The starting design is an antibody Fv that has no reliably predicted way of sitting on its target, a bacterial DUF465 domain-containing protein. Every structure and every verdict on binding here comes from computation, not experiment.

Target sequence: MDEQLHSLPRRLIELRMEHADLDAMIDRLAEQAPVDELALQRLKKRRLALRDMIARLEATTEPDDLA

Starting design: VH: EVQLVESGGGLVQPGGSLRLSCAASGFTFSKSFMNWVRQAPGKGLEWVGEIFNKKRSYTTHYAESVKGRFTISRDDSKNSLYLQMNSLKTEDTAVYYCARLVVVIKSSDGDYTFKDPWGQGTTVTVSS VL: DIVMTQTPLSLSVTPGQPASISCKSSQSLTLIKDIHMLNWVLQKPGQSPQRLIYEASIRDSGVPDRFSGSGSGTDFTLKISRVEAEDVGVYYCMQLLGTFTFGQGTKLEIK

Predicted structure:
Amino acid sequence: MDEQLHSLPRRLIELRMEHADLDAMIDRLAEQAPVDELALQRLKKRRLALRDMIARLEATTEPDDLA
Amino acid sequence: EVQLVESGGGLVQPGGSLRLSCAASGFTFSKSFMNWVRQAPGKGLEWVGEIFNKKRSYTTHYAESVKGRFTISRDDSKNSLYLQMNSLKTEDTAVYYCARLVVVIKSSDGDYTFKDPWGQGTTVTVSS
Amino acid sequence: DIVMTQTPLSLSVTPGQPASISCKSSQSLTLIKDIHMLNWVLQKPGQSPQRLIYEASIRDSGVPDRFSGSGSGTDFTLKISRVEAEDVGVYYCMQLLGTFTFGQGTKLEIK
Repeated sequence: MDEQLHSLPRRLIELRMEHADLDAMIDRLAEQAPVDELALQRLKKRRLALRDMIARLEATTEPDDLA
Repeated sequence: EVQLVESGGGLVQPGGSLRLSCAASGFTFSKSFMNWVRQAPGKGLEWVGEIFNKKRSYTTHYAESVKGRFTISRDDSKNSLYLQMNSLKTEDTAVYYCARLVVVIKSSDGDYTFKDPWGQGTTVTVSS
Repeated sequence: DIVMTQTPLSLSVTPGQPASISCKSSQSLTLIKDIHMLNWVLQKPGQSPQRLIYEASIRDSGVPDRFSGSGSGTDFTLKISRVEAEDVGVYYCMQLLGTFTFGQGTKLEIK
């Protein structure tokens, strides 16, 4: 089965969807009783890393407006 | 061409302060995320911190070794990046580089031709 | 807080011979699925650092095909199939998953 490469805008959509899935997962874990604090902390760190990576990639894909 | 030129390095005593500047040209500085990286004599590279663009509210991140002592700022109207260093220690002695560390991933859009532009560095010596 | 550990820290190689550098991270560098946020960077004597490999295995533009990267998760390797004189310098692995962290560097010399 041949690997399909996506355009960079489509790769960003994939990353944003992963971030949204992570948001939902964090919300569900935070509502459990008792809360698994170690698992929640790990997911929150991953969400932050993903958010910052999306921002970095978005900055790289924007065209220069003066160049 | 893309250029990054650091200035402001010098000799300073422990506990002192120093402000480094980096002048950028040849790219859209105001949209870029910018970084400071340092290299102590005879040692490897150490990332110091980053500052995001205006769209990302100029968010900053710092290496733990400098957090609370160093402040990164920028002035987009002057295409300039700054590093304010306070409470300097002898272990802060290094060549300080400004850099645009570009993050890329594989995509169908083809190869990226950007190199990560780095300045030539400015030397900070913290000594009694 | 991601620690990057390189081995060896120094490598002396006869021209034409292969070289291999290992890099281990204190936690997985997987961003999503099969994307690993690890770069290899070379600082040649008297020059600024330059990216060689991104996403663990993708050669940057203009990098000779004698350089190859491999690995996943926490274990990564840079290989040079035939070392040339211009390959001297210090090689760093660099994680880009969280903040950025460099390994200690591996100095490559020609003997």

Numbering is sequential along each chain. Antibody residues are marked heavy or light, and the rest belong to the target. Each round modifies the parent, the best design so far.

## Round 1: CDR-L1 and CDR-L3

The light I32P + L97I variant is predicted to keep roughly the parent's affinity. Proline restricts the backbone in CDR-L1, while isoleucine shifts a side-chain branch in CDR-L3. Neither design settles convincingly on the target, so there are no contacts to interpret. The parent stays.

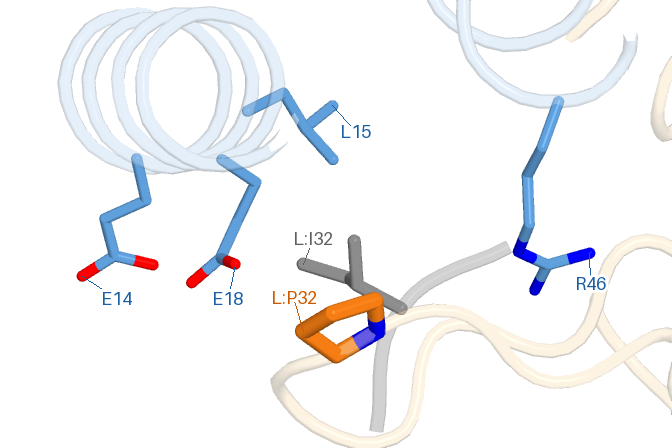
Light I32P, with the old side chain gray, the new one orange, and target E14, L15, E18 and R46 blue. The close-ups each come from a single predicted structure, whose polar contacts are dashed; only those that persist from model to model count as bonds in the text.

## Round 2: Larger side chains

According to the prediction, heavy E50Y + heavy S108L + light L31Y binds worse than the parent. The substitutions add bulk to three loops and remove a charge from CDR-H2. Without a dependable pose the cause remains unknown, and none is kept.

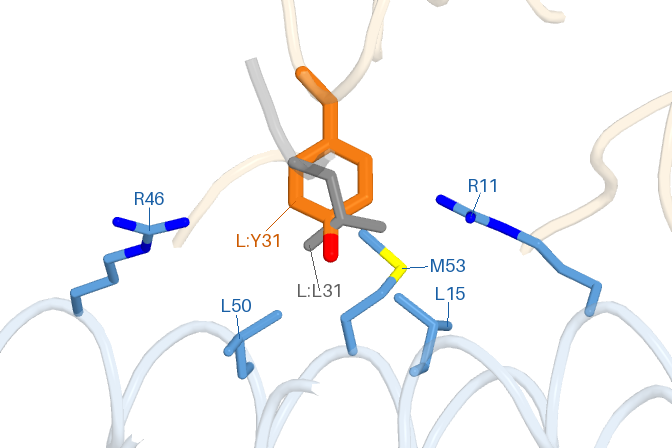
Light L31Y with target R11, L15, R46, L50 and M53.

## Round 3: An isomer in CDR-L3

If light L96I were made, binding would be expected to stay about the same. The side chain keeps its size and hydrophobicity, and the antibody's placement remains uncertain. The parent is retained.

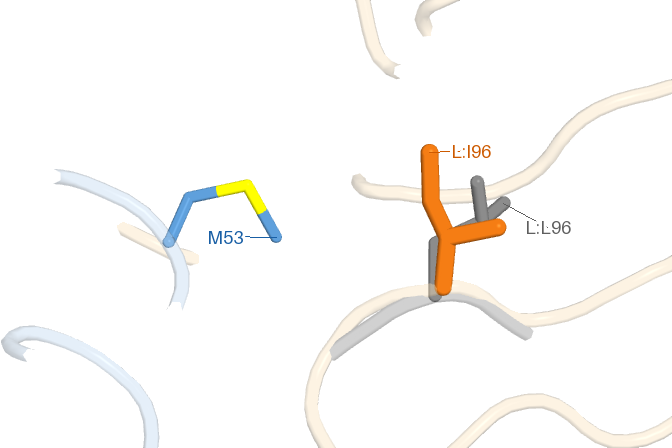
Light L96I with target M53.

## Round 4: Smaller side chains

Computed scoring places heavy F33N + I105V + D109S below the parent. CDR-H1 gives up an aromatic ring, and CDR-H3 a methyl group and a charge. With no trustworthy contacts before or after, the decline cannot be traced to any one substitution. All are dropped.

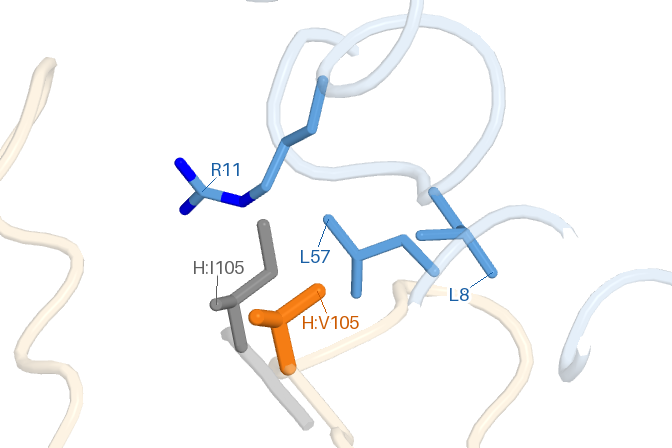
Heavy I105V with target L8, R11 and L57.

## Round 5: An aspartate in CDR-H3

The heavy S107D variant is predicted to gain a great deal of affinity. A defined pose now appears, in which heavy D107 lies against target S7 and L8, where a loop meets a helix, and hydrogen-bonds to the L8 backbone.

Backbone NH groups at the start of a helix often lack partners, and aspartate is well suited to cap them. Such an interaction plausibly anchors CDR-H3 more firmly than a neutral serine can. This variant becomes the parent.

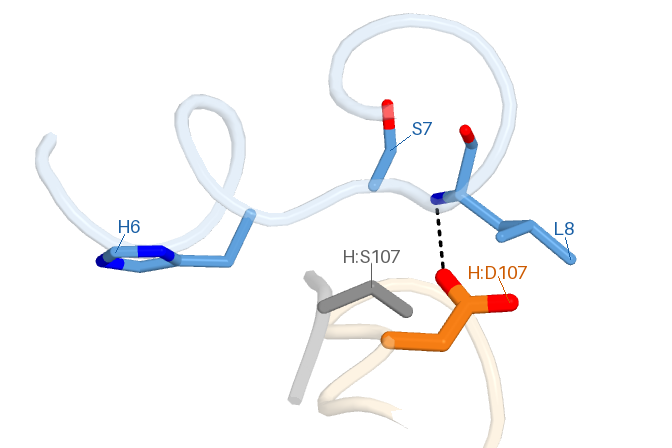
Heavy S107D with target H6, S7 and L8.

## Round 6: Charge and branching

The prediction has heavy R56N + heavy S108E + light I35L binding better than the parent. In CDR-H2, heavy R56 rests on target A55 but brings its positive charge close to target R51. Asparagine only grazes A55 and removes that likely repulsion.

Heavy S108 shares a backbone-to-backbone hydrogen bond with target H6, whereas the glutamate packs against that histidine. Light 35 touches target R11 as either isomer, and the backbones of light K33 and D34 gain hydrogen bonds to R11. Meanwhile, heavy F33 loses contact with target A59, and heavy V103 with target R56.

Charge relief and a better hold on R11 are reasonable explanations, though no substitution is tested alone. All three carry forward.

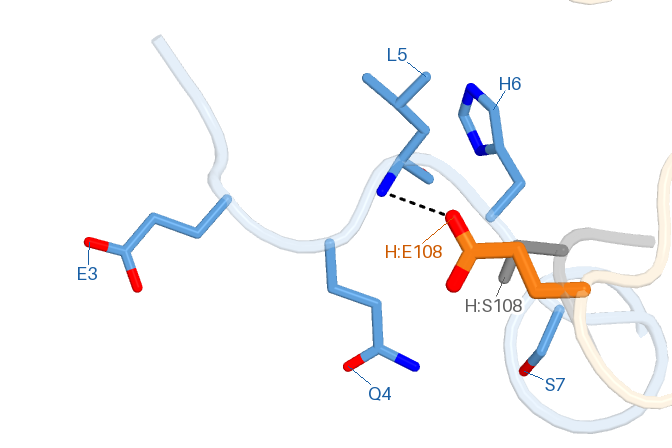
Heavy S108E with target residues E3 through S7.

## Round 7: Light-chain leucines

With light I32L + T99L, modelled binding improves. Light I32 lies across target E14, L15 and E18 on a helix, and leucine keeps only E14 and L15. Light 99 makes no lasting contact as either threonine or leucine.

Much of the change occurs elsewhere. Heavy R100 gains a salt bridge to target D64, heavy V103 returns to target R56, and heavy D109 meets target S7. Light L31 lets go of target R46, L50 and M53. The benefit may therefore come from a reseating of the antibody that favors CDR-H3. Both substitutions join the parent.

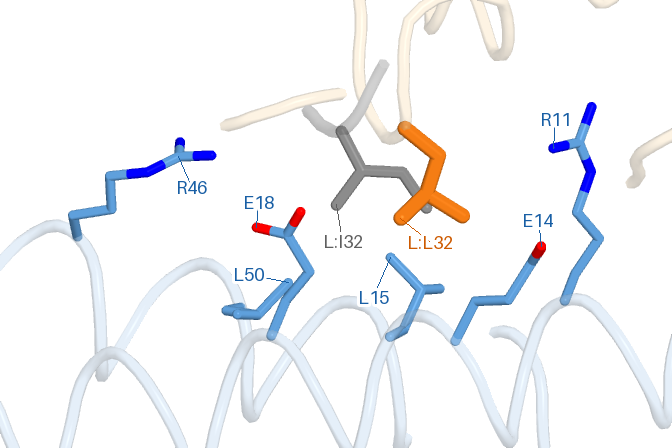
Light I32L with target residues including E14, L15 and E18.

## Round 8: A shorter acid in CDR-H2

Computed scoring puts heavy E50D about level with the parent. Both glutamate and aspartate form a salt bridge with target R56, suggesting that the pairing tolerates a shorter reach as long as the charge remains. The parent keeps its glutamate.

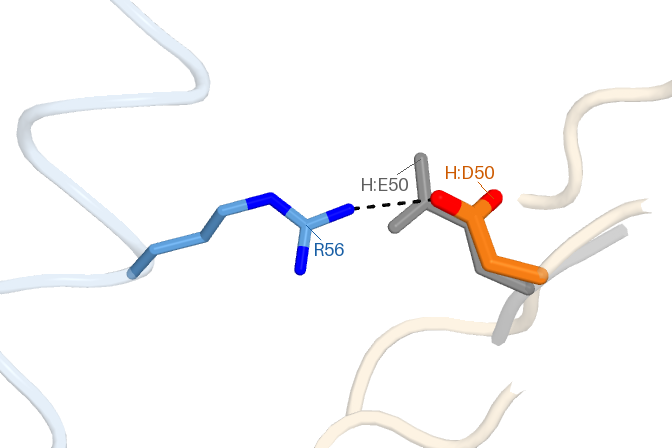
Heavy E50D with target R56.

## Round 9: Around target R56

The heavy E50L + light F100Y variant is expected to lose much of its affinity. Leucine cannot form the salt bridge to target R56 and finds no other stable contact. The tyrosine at light 100 packs against R56, as phenylalanine does.

The backbones of light L96 and L97 gain hydrogen bonds to that arginine, but heavy F52 comes away from it. Farther off, heavy D107 loses its bond to target L8, and heavy D109 its packing on target S7. The missing salt bridge is a likely cause, although the added hydroxyl may contribute. Neither substitution is kept.

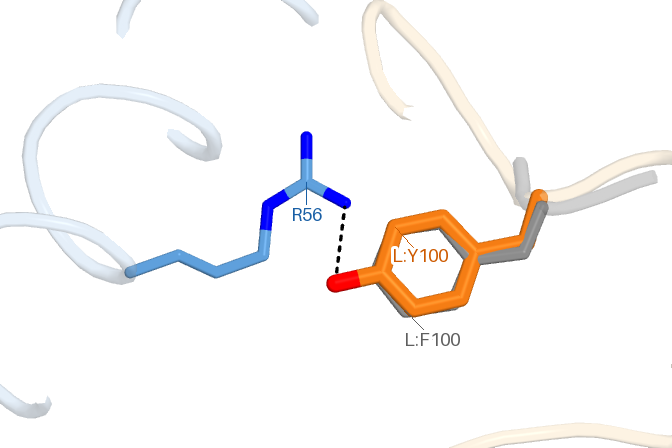
Light F100Y with target R56.

## Round 10: A charge reversal and a reversion

According to the prediction, heavy R100D + light L35I binds far worse than the parent. In the parent, heavy R100 pairs with target D64 and light L35 rests on target R11. The variant no longer has a credible pose at all.

An aspartate facing D64 would turn attraction into repulsion. That seems the likelier cause, since light I35 is compatible with a defined pose in round 5, but the two effects are not separated. The parent stands.

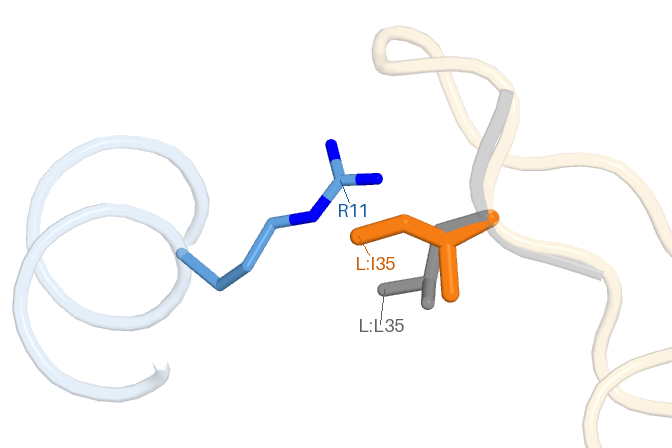
Light L35I with target R11, the variant overlaid on the parent's pose.

## Round 11: A ring in CDR-H3

If heavy F114T were made, binding would be expected to suffer. The phenylalanine spans target T60, P63 and D64, where a helix runs into a loop. Threonine merely brushes T60 and D64, and heavy Y112 also loses P63.

New contacts from heavy K31 to target E62 and from the heavy V103 backbone to target T60 apparently do not compensate. This patch seems to need a broad surface, consistent with the way aromatic rings often stack on proline. Phenylalanine stays.

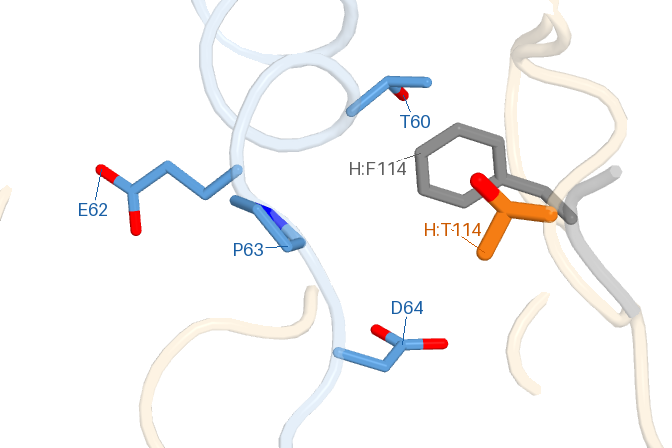
Heavy F114T with target T60, E62, P63 and D64.

## Round 12: Redistributing acids

Computed scoring places heavy D107T + light L31E + light D34Y far below the parent. Threonine still sits against target S7 and L8 but lacks the backbone hydrogen bond. Light D34 gives up a salt bridge to target R11 and a hydrogen bond to target H6, while its tyrosine replacement packs on R11 and bonds to target E14.

Light 31 leaves target L15 and, as glutamate, pairs with target R46 and touches M53. The new polar contacts appear to be poor replacements for those of the two aspartates, though the blame cannot be divided. The variant is set aside.

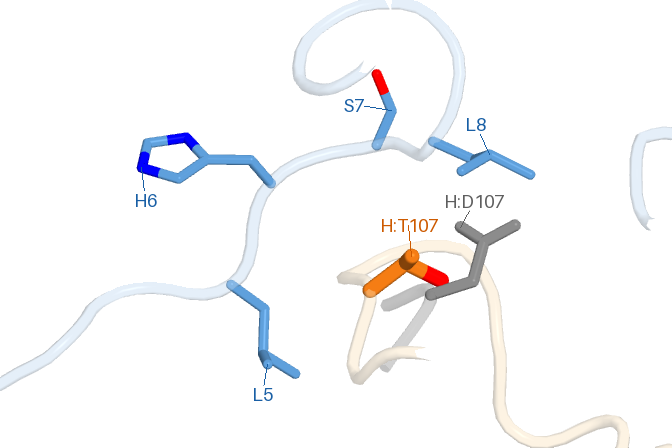
Heavy D107T with target L5, H6, S7 and L8.

## Round 13: Related side chains

The heavy F52H + R100K + V103L variant is predicted to lose affinity. Heavy F52 contacts target D52 and R56, but histidine retains only D52. Lysine preserves the charge at heavy 100 without holding the salt bridge to target D64, perhaps because it lacks arginine's reach and forked bonding group.

Leucine extends the contact of heavy 103 from target R56 to M53 and L57 as well. However, heavy E50 now lies near the like-charged target D52, and heavy Y112 loses target P63. The added packing seems insufficient to offset these changes, and the parent remains.

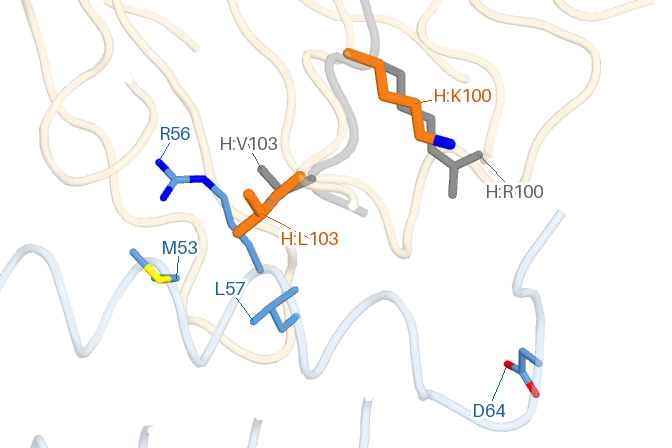
Heavy V103L + R100K with target M53, R56, L57 and D64.

## Round 14: A larger ring in CDR-L3

The prediction has light F100W binding far worse than the parent. Either ring packs against target R56, so the local contact does not explain the result. Elsewhere, heavy Y112 loses target P63 and heavy F114 loses target D64, while heavy K55 gains a salt bridge to target E62. The bulkier indole may shift the antibody enough to disturb CDR-H3. Phenylalanine is retained.

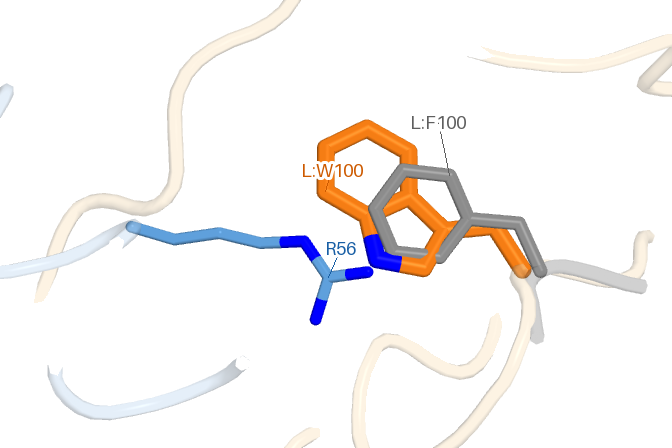
Light F100W with target R56.

## Round 15: A ring in CDR-L1

If light L31Y were made on its own, predicted binding would be severely compromised. Leucine touches only target L15, while tyrosine also reaches L50 and M53, and light L35 gains contact with L15. Yet heavy D107 loses its hydrogen bond to the target L8 backbone. Accommodating the ring may pull that anchor out of alignment, at a cost that wider packing cannot repay. The parent is unchanged.

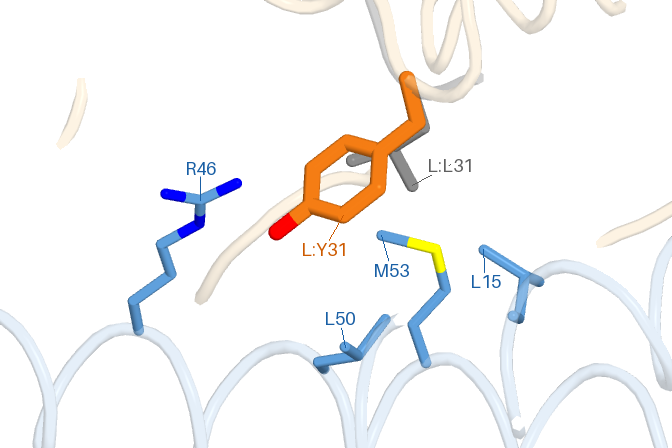
Light L31Y with target L15, R46, L50 and M53.

## The resulting interface

The best design is the one from round 7, carrying heavy R56N + S107D + S108E and light I32L + I35L + T99L. It is predicted to bind far better than the starting design, with moderate confidence in the modelled interface.

Final design: VH: EVQLVESGGGLVQPGGSLRLSCAASGFTFSKSFMNWVRQAPGKGLEWVGEIFNKKNSYTTHYAESVKGRFTISRDDSKNSLYLQMNSLKTEDTAVYYCARLVVVIKDEDGDYTFKDPWGQGTTVTVSS VL: DIVMTQTPLSLSVTPGQPASISCKSSQSLTLLKDLHMLNWVLQKPGQSPQRLIYEASIRDSGVPDRFSGSGSGTDFTLKISRVEAEDVGVYYCMQLLGLFTFGQGTKLEIK

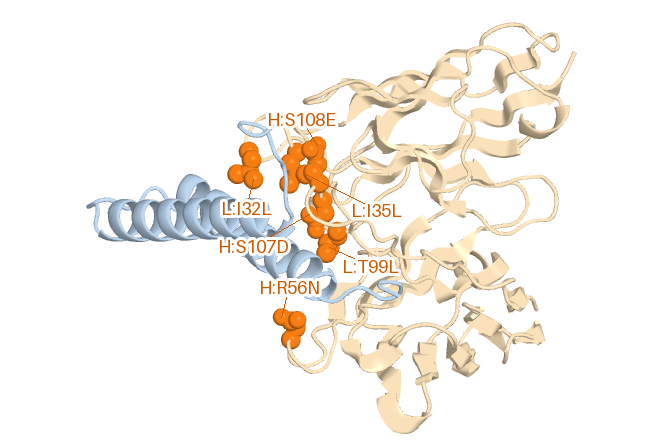
The final complex, with the target pale blue, the antibody pale orange, and side chains that differ from the start as orange spheres.

The predictions most clearly favor aspartate at heavy 107, bonded to the target L8 backbone. They also favor complementary charges: either acid at heavy 50 for target R56 and, on evidence from combined substitutions, arginine at heavy 100 for target D64 and aspartate at light 34 for target R11. A neutral heavy 56 avoids placing a like charge beside target R51.

For packing, they favor phenylalanine at heavy 114, which joins heavy Y112 on target P63, and phenylalanines at heavy 52 and light 100 around target R56. Leucines at light 31, 32 and 35 suit the target helix bearing R11 and L15. The changes to avoid are removing the salt bridges, shrinking heavy 114, and introducing tyrosine at light 31 or tryptophan at light 100, even when new contacts appear in exchange.